Student: The target is a cupin domain-containing protein from Actinomycetota, with this sequence: MPDVTIKRIEEMDSLGGRFVRCRAELGVTSFGLQVYDLPPNDESIPEHAHQDMPMERANDGQEEVYIPLSGSATLIADGTEYQLDPGAMVRVGPSQTRKLITRHQPAKVLVIGGIPGKPYTAPPFTEIGAPPPAAFAP
The starting minibinder has 66 residues: SILERVLLFIEYFGSVEKLEDFLKEVIGYFEPATQKKIKEFIAKRGNNTVEDIEEIEFILAVMYDN

Co-folded model of the target and the binder:
Amino acid sequence: MPDVTIKRIEEMDSLGGRFVRCRAELGVTSFGLQVYDLPPNDESIPEHAHQDMPMERANDGQEEVYIPLSGSATLIADGTEYQLDPGAMVRVGPSQTRKLITRHQPAKVLVIGGIPGKPYTAPPFTEIGAPPPAAFAP
Amino acid sequence: SILERVLLFIEYFGSVEKLEDFLKEVIGYFEPATQKKIKEFIAKRGNNTVEDIEEIEFILAVMYDN
Repeated sequence: MPDVTIKRIEEMDSLGGRFVRCRAELGVTSFGLQVYDLPPNDESIPEHAHQDMPMERANDGQEEVYIPLSGSATLIADGTEYQLDPGAMVRVGPSQTRKLITRHQPAKVLVIGGIPGKPYTAPPFTEIGAPPPAAFAP
Repeated sequence: SILERVLLFIEYFGSVEKLEDFLKEVIGYFEPATQKKIKEFIAKRGNNTVEDIEEIEFILAVMYDN
């Protein structure tokens, strides 16, 4: 049995229909991998950074790349707006506060994250309900 | 199912009360709109729907799984 896992984005579990749990669904352990699947006019994603997070230091220092797959989104950082549509890629440094929103169009935005020089460690609650990839290979 | 995941999410924290305690410790990190959602969750004092709890799960995943 090959160690290969394939799933379509629309078949993966999502939180509130907006945060597609790609990393957990595919069993990736070494980097962050998620899709924001956002309706139009959505501002529900918390403004955040990935440095000096309270209580938990998991993945502190994570840099991220936002890769629009479809539609159109806007990433706001320190009052500057960056247009995210297919073909763009946006790196956001760990200490940079960012806010991802949609306006007139829906969007699917892939986000990849990693910690320079350190392993990625997802908190255990982010693994809940996701089958391990090996469980599909009886 | 969504319900099964939400129940396991609560069990990870130990109880809804313990989840609320965690949220109180981290609420200051969030922007005002997110703080409002968290305060509304806490104000329901355990009368939260599955959807209310999933909204909290979403907020935490953005911060910790992304």
Where does it sit?

Tutor: It lies mostly across target loops, where hydrophobic residues such as Leu15, Pro46 and Met55 mix with charged ones, alongside Phe19 on a strand and Phe125 on a helix. All structures and binding effects here are a model's predictions, not experimental findings. Each mutant is built on, and compared with, the best design so far, the incumbent.

Student: Explain what changing the binder's Glu25 to Arg, Glu57 to Pro and Phe58 to Met does to binding.

Tutor: It is predicted to impair binding severely. The original residues touch the target's Met55, Leu15 and the patch around Phe19, respectively, but the mutant cannot be placed reliably. Proline may disrupt the binder's fourth helix, though no replacement is isolated.

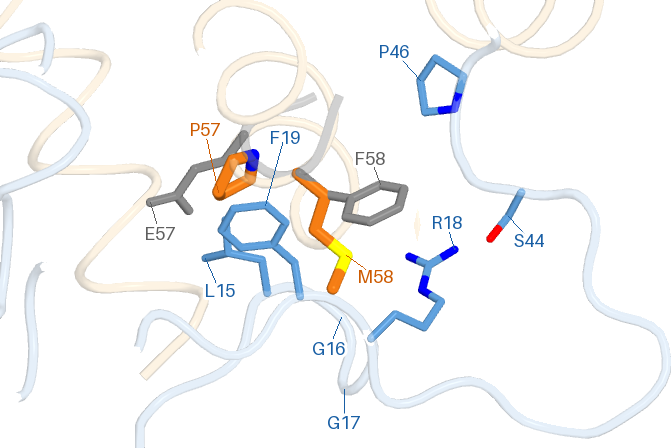
Phe58 to Met and Glu57 to Pro, with old side chains gray, new ones orange, and target residues, including Leu15 and Phe19, blue. These views use one predicted model apiece and draw its polar contacts as dashes; the description keeps to bonds found in a majority of the models.

Student: Does the Asp65 to Ser mutant lose affinity?

Tutor: No, it gains predicted affinity and becomes the incumbent. Aspartate forms a salt bridge with target Arg23 and hydrogen bonds with Gln34, whereas serine simply rests against target Pro123. Binder Phe13 also picks up target Phe125. Perhaps a small neutral residue is easier to accommodate, but the contacts alone don't explain the gain.

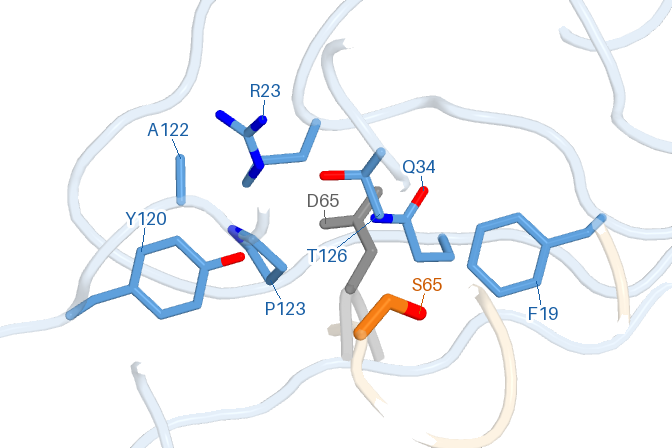
Asp65 to Ser beside target Arg23, Gln34 and Pro123.

Student: Would Phe13 to Leu, Phe22 to Tyr and Val62 to Leu leave it binding any differently from the incumbent?

Tutor: Yes, far more weakly in the model, with no dependable placement. The phenylalanines meet target Phe125 and Met55, while Val62 nestles among target Phe19, Tyr36, Ile45, Pro46 and His48. Leucine might overfill that space, although the other replacements could also contribute.

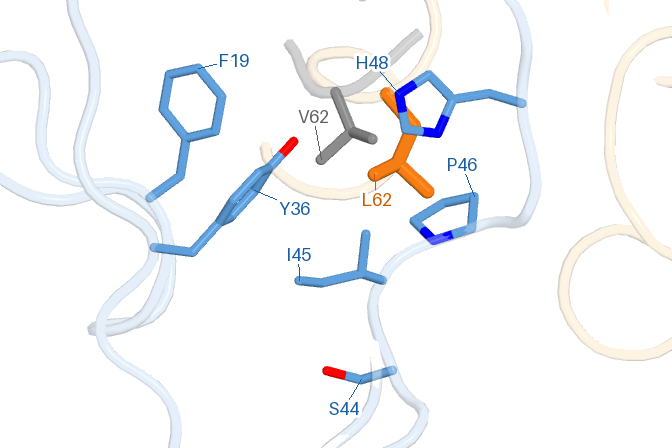
Val62 to Leu among target Phe19, Tyr36 and His48.

Student: Predict the consequence of Glu31 to Asp for target engagement.

Tutor: Probably no real change, so Glu31 stays. The shorter acid gives up a salt bridge to target Lys99 but keeps the hydrogen bond to the backbone of target Glu47, suggesting that the bridge is dispensable.

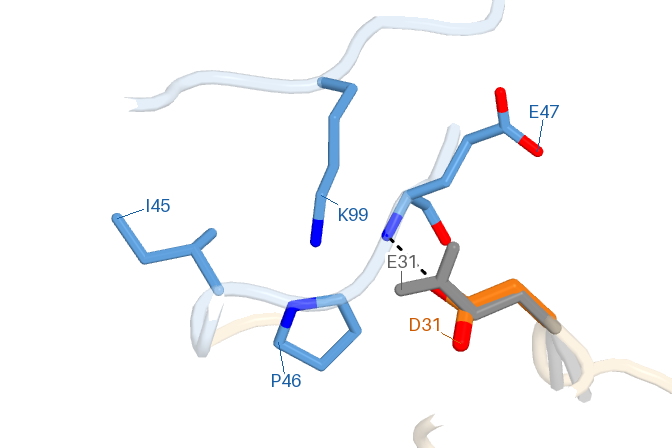
Glu31 to Asp near target Glu47 and Lys99.

Student: What do Leu8 to Phe, Glu54 to Ala and Glu57 to Gln do to binding?

Tutor: They greatly impair modelled binding and leave the pose uncertain. In the incumbent, Leu8 grazes target Ile128, Glu57 touches target Leu15, and Glu54 hydrogen-bonds to the backbone of target Gly16. Alanine's side chain cannot make that bond, which is one possible cause.

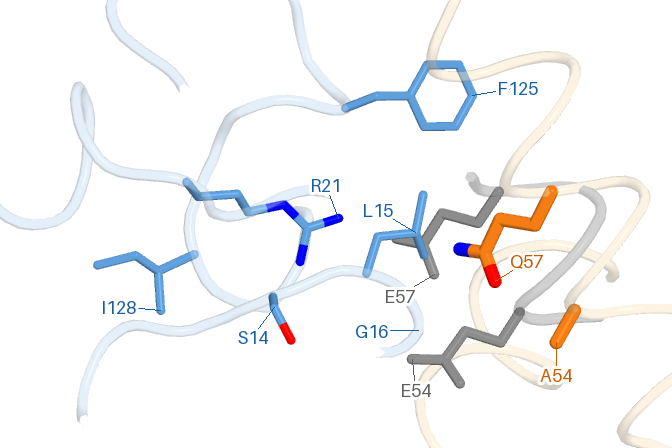
Glu57 to Gln and Glu54 to Ala near target Leu15 and Gly16.

Student: Does Glu31 to Asn cost affinity?

Tutor: Yes, predicted affinity is lost. Asparagine only brushes target Glu47, keeping neither the backbone hydrogen bond nor the bridge to Lys99. Since the similarly sized aspartate is tolerated, an acid that holds the backbone bond seems to be what counts.

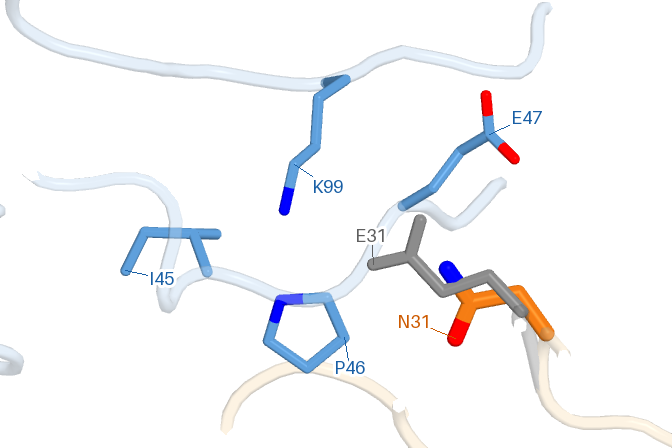
Glu31 to Asn near target Glu47 and Lys99.

Student: Would Met63 to Tyr make it bind any differently?

Tutor: No, essentially no differently in the prediction, so the incumbent stands. Both side chains lie against target His48 and Met53. Tyrosine adds Pro46 and a hydrogen bond to the Glu47 backbone, while binder Phe58 loses target Ser44. The ring fits without an evident net benefit.

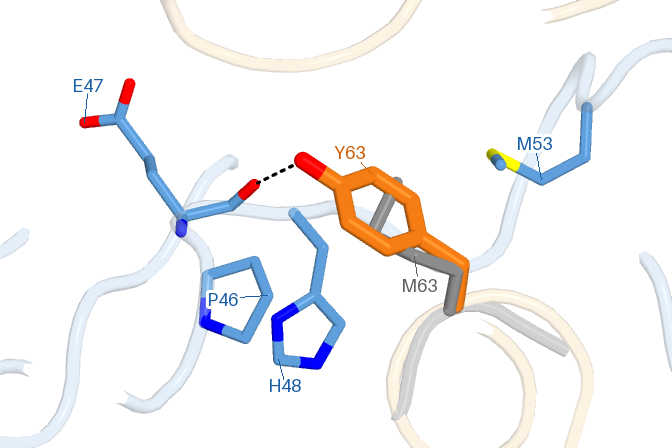
Met63 to Tyr beside target Pro46, Glu47, His48 and Met53.

Student: Predict how Arg5 to Tyr, Lys37 to Ala and Glu54 to Val affect engagement.

Tutor: Weaker engagement is expected. Tyrosine touches target Asp13 but cannot replace arginine's salt bridge, and valine drops the hydrogen bond to target Gly16. Alanine removes a positive charge near target Arg18, but any relief is apparently outweighed.

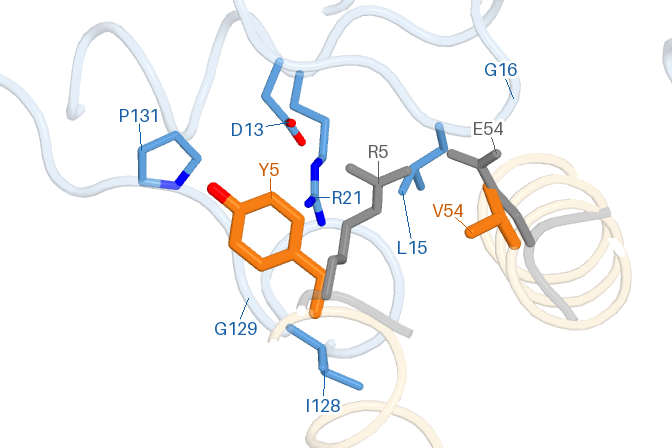
Arg5 to Tyr and Glu54 to Val near target Asp13, Leu15 and Gly16.

Student: Explain the effect of Tyr12 to Phe, Glu54 to Leu and Phe58 to Met.

Tutor: Together they impair computed binding. Phe12 keeps tyrosine's contacts with target Pro124, Phe125 and Ile128. The likelier costs are that leucine loses the bond to target Gly16 and that methionine, lacking a broad ring, lets go of target Arg18, Phe19 and Ser44.

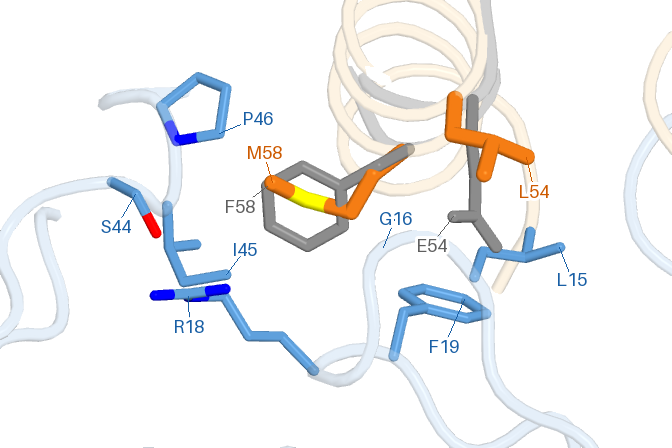
Phe58 to Met and Glu54 to Leu near target Gly16, Phe19 and Ile45.

Student: Does the mutant with Arg5 to His, Glu55 to Pro and Val62 to Ala lose affinity?

Tutor: Yes, the predicted loss is large, and no convincing pose emerges. Arg5 and Glu55 supply salt bridges to target Asp13 and Arg18, and Val62 occupies the space by target Tyr36. Removing those charges and putting proline in a helix could both hurt, but the three effects cannot be separated.

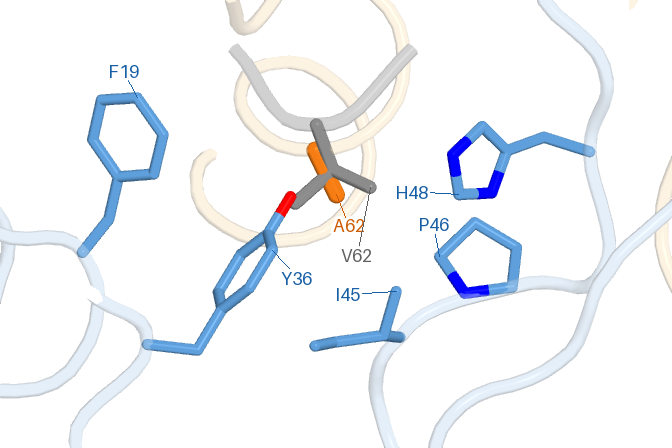
Val62 to Ala among target Phe19, Tyr36 and His48.

Student: Would Ala61 to Leu bind any differently from the incumbent?

Tutor: Yes, more weakly, the model predicts. Alanine touches target Phe19, and leucine also reaches Leu15, Phe125 and Thr126. However, binder Phe58 loses target Leu15, and binder Glu54 no longer packs against Gly16. The added bulk may push its neighbours out of place.

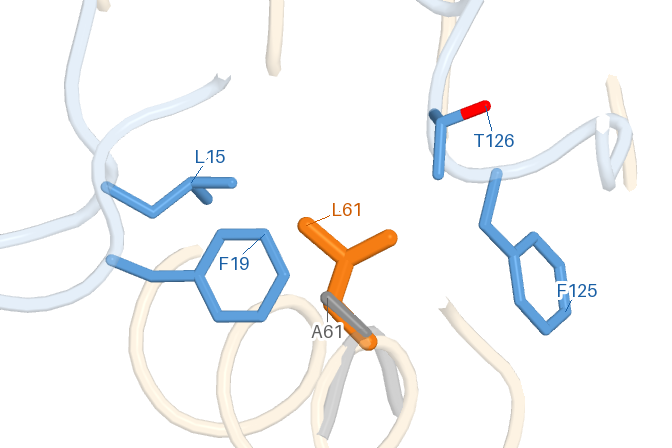
Ala61 to Leu among target Leu15, Phe19, Phe125 and Thr126.

Student: What follows for engagement from Tyr29 to Gln, Glu55 to Leu and Phe58 to Ala?

Tutor: Predicted engagement weakens. Gln29 keeps target Pro54 and adds a hydrogen bond to Arg57, but Leu55 forfeits the bridge to target Arg18, and Ala58 retains only Phe19 and Ile45 of the ring's partners. The binder shifts and its Arg5 leaves target Asp13, possibly because an anchor is gone.

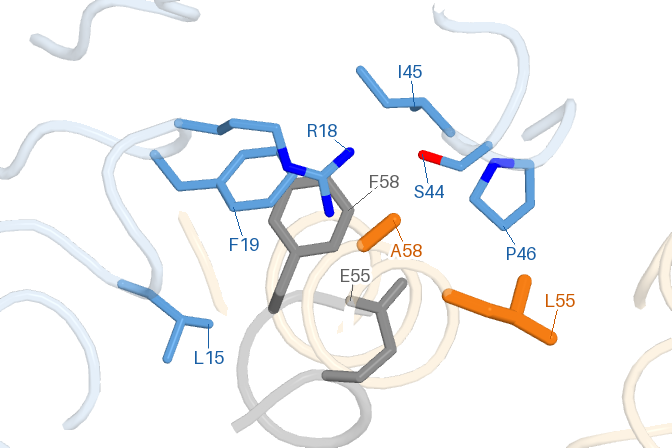
Phe58 to Ala and Glu55 to Leu near target Arg18, Phe19 and Ile45.

Student: Explain what Tyr12 to Gly does to binding.

Tutor: It sharply impairs predicted binding, leaving no trustworthy pose. Tyrosine covers target Pro124, Phe125 and Ile128. Glycine offers no side chain to that hydrophobic patch and may also loosen the binder's first helix.

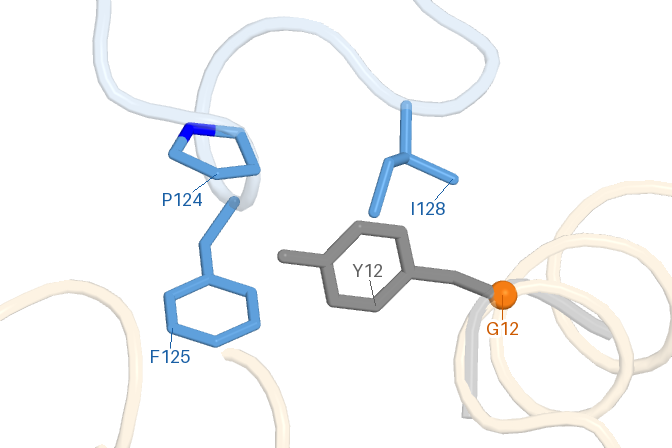
Tyr12 to Gly beside target Pro124, Phe125 and Ile128.

Student: Is affinity lost with Ala33 to Leu, Val62 to Ala and Met63 to Tyr?

Tutor: No, modelled affinity rises, and all three join the incumbent. Leu33 reaches target Glu43, where alanine has no stable partner. Ala62 keeps only target Tyr36, while Tyr63 adds target Pro46 and Pro54 to methionine's contacts. Tyrosine alone is neutral, so the gain seems to need another replacement, perhaps the smaller neighbour letting the ring settle.

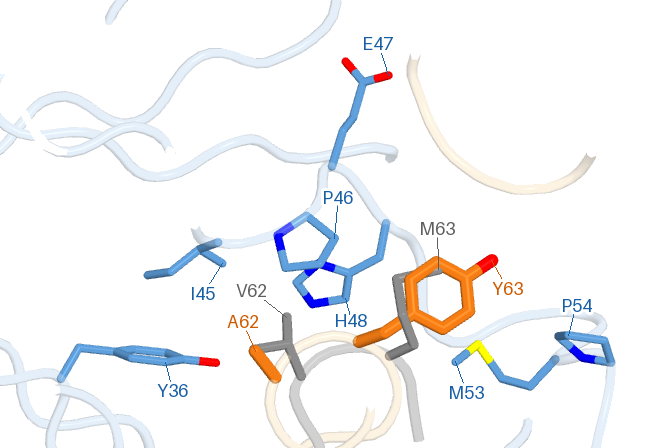
Met63 to Tyr and Val62 to Ala near target Tyr36, Pro46, His48 and Pro54.

Student: Would Arg5 to Asn, Phe58 to Leu and Ile59 to Val change how it binds?

Tutor: Yes, it is expected to bind far more weakly. Asn5 loses the bridge to target Asp13, and Leu58 loses target Leu15 and Phe19, while Val59 still meets target Pro46. Binder Glu31 also loses its backbone bond to target Glu47. These losses plausibly add up.

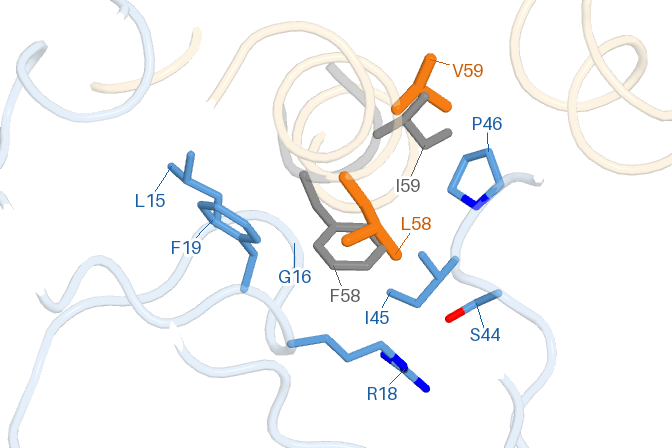
Phe58 to Leu and Ile59 to Val near target Leu15, Phe19 and Pro46.

Student: Predict the consequence of Val26 to Ile, Ile53 to Phe and Glu54 to Asp.

Tutor: Probably stronger engagement, according to the model, and this becomes the incumbent. The longer Ile26 reaches target Met55, Asp54 preserves the bond to target Gly16, and position 53 has no lasting target contact either way. Binder Tyr64 also gains target Glu56 and Asn59. No single replacement can take the credit.

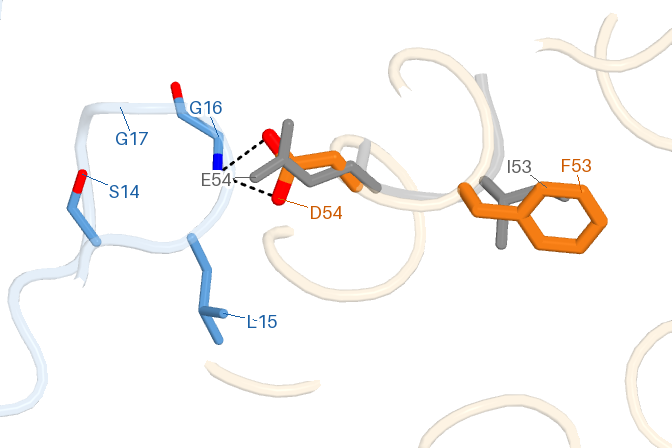
Glu54 to Asp and Ile53 to Phe with target Leu15 and Gly16.

Student: What does Asp54 to Tyr do to binding?

Tutor: It impairs binding in the prediction. Tyrosine merely skims target Gly16, losing aspartate's hydrogen bond despite some new packing elsewhere. This stretch of target backbone appears to suit a carboxylate better than a bulky ring.

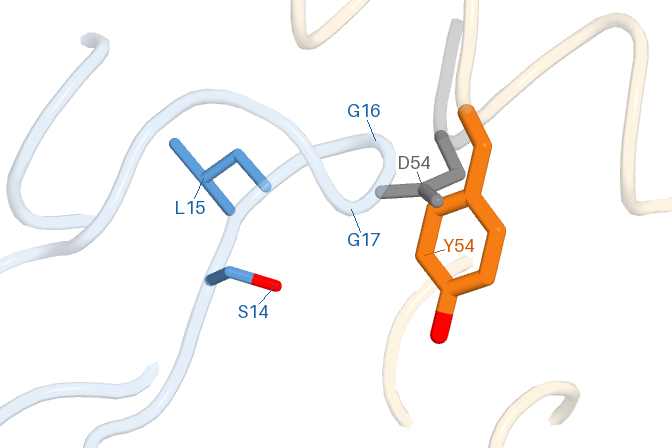
Asp54 to Tyr beside target Leu15, Gly16 and Gly17.

Student: Does the Ala61 to Ser mutant lose affinity?

Tutor: Yes, computed affinity falls steeply, with no reliable docking position. Alanine's methyl group rests on target Phe19, where a hydroxyl may be buried without a partner. With leucine also unfavorable, the position seems to need something both small and nonpolar.

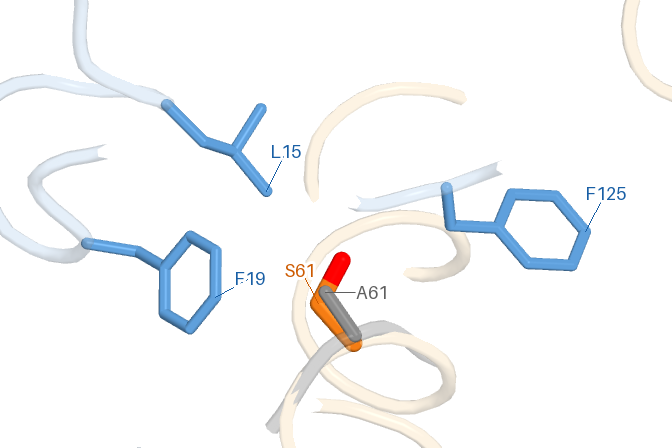
Ala61 to Ser among target Leu15, Phe19 and Phe125.

Student: Which design comes out best overall?

Tutor: The one combining Val26 to Ile, Ala33 to Leu, Ile53 to Phe, Glu54 to Asp, Val62 to Ala, Met63 to Tyr and Asp65 to Ser. It is predicted to bind far better than the start, with a confidently modelled interface. Its sequence is: SILERVLLFIEYFGSVEKLEDFLKEIIGYFEPLTQKKIKEFIAKRGNNTVEDFDEIEFILAAYYSN

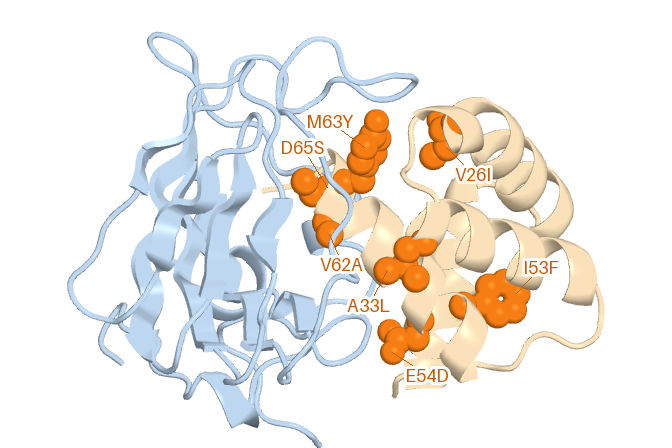
The final complex, with the target pale blue, the binder pale orange, and side chains that differ from the start as orange spheres.

Student: So what does this target want from a binder?

Tutor: The predictions favor aromatic rings on its hydrophobic patches: binder Phe58 against target Leu15, Phe19 and Ile45, and binder Tyr12 against target Pro124, Phe125 and Ile128. Beside target Phe19, they favor the small, nonpolar Ala61. Among polar contacts, they prefer acids at binder positions 31 and 54, bonding to the target backbone at Glu47 and Gly16, plus salt bridges from Arg5 and Glu55 to target Asp13 and Arg18. The evidence for positions 5, 55 and 58 comes only from combined replacements.

They also favor serine over aspartate at binder position 65, and two sets taken whole: Leu33 with Ala62 and Tyr63, and Ile26 with Phe53 and Asp54. They argue against glycine at 12, bulk or polarity at 61, neutral residues at 31 or 54, and probably against losing the ring at 58 or putting proline in the fourth helix.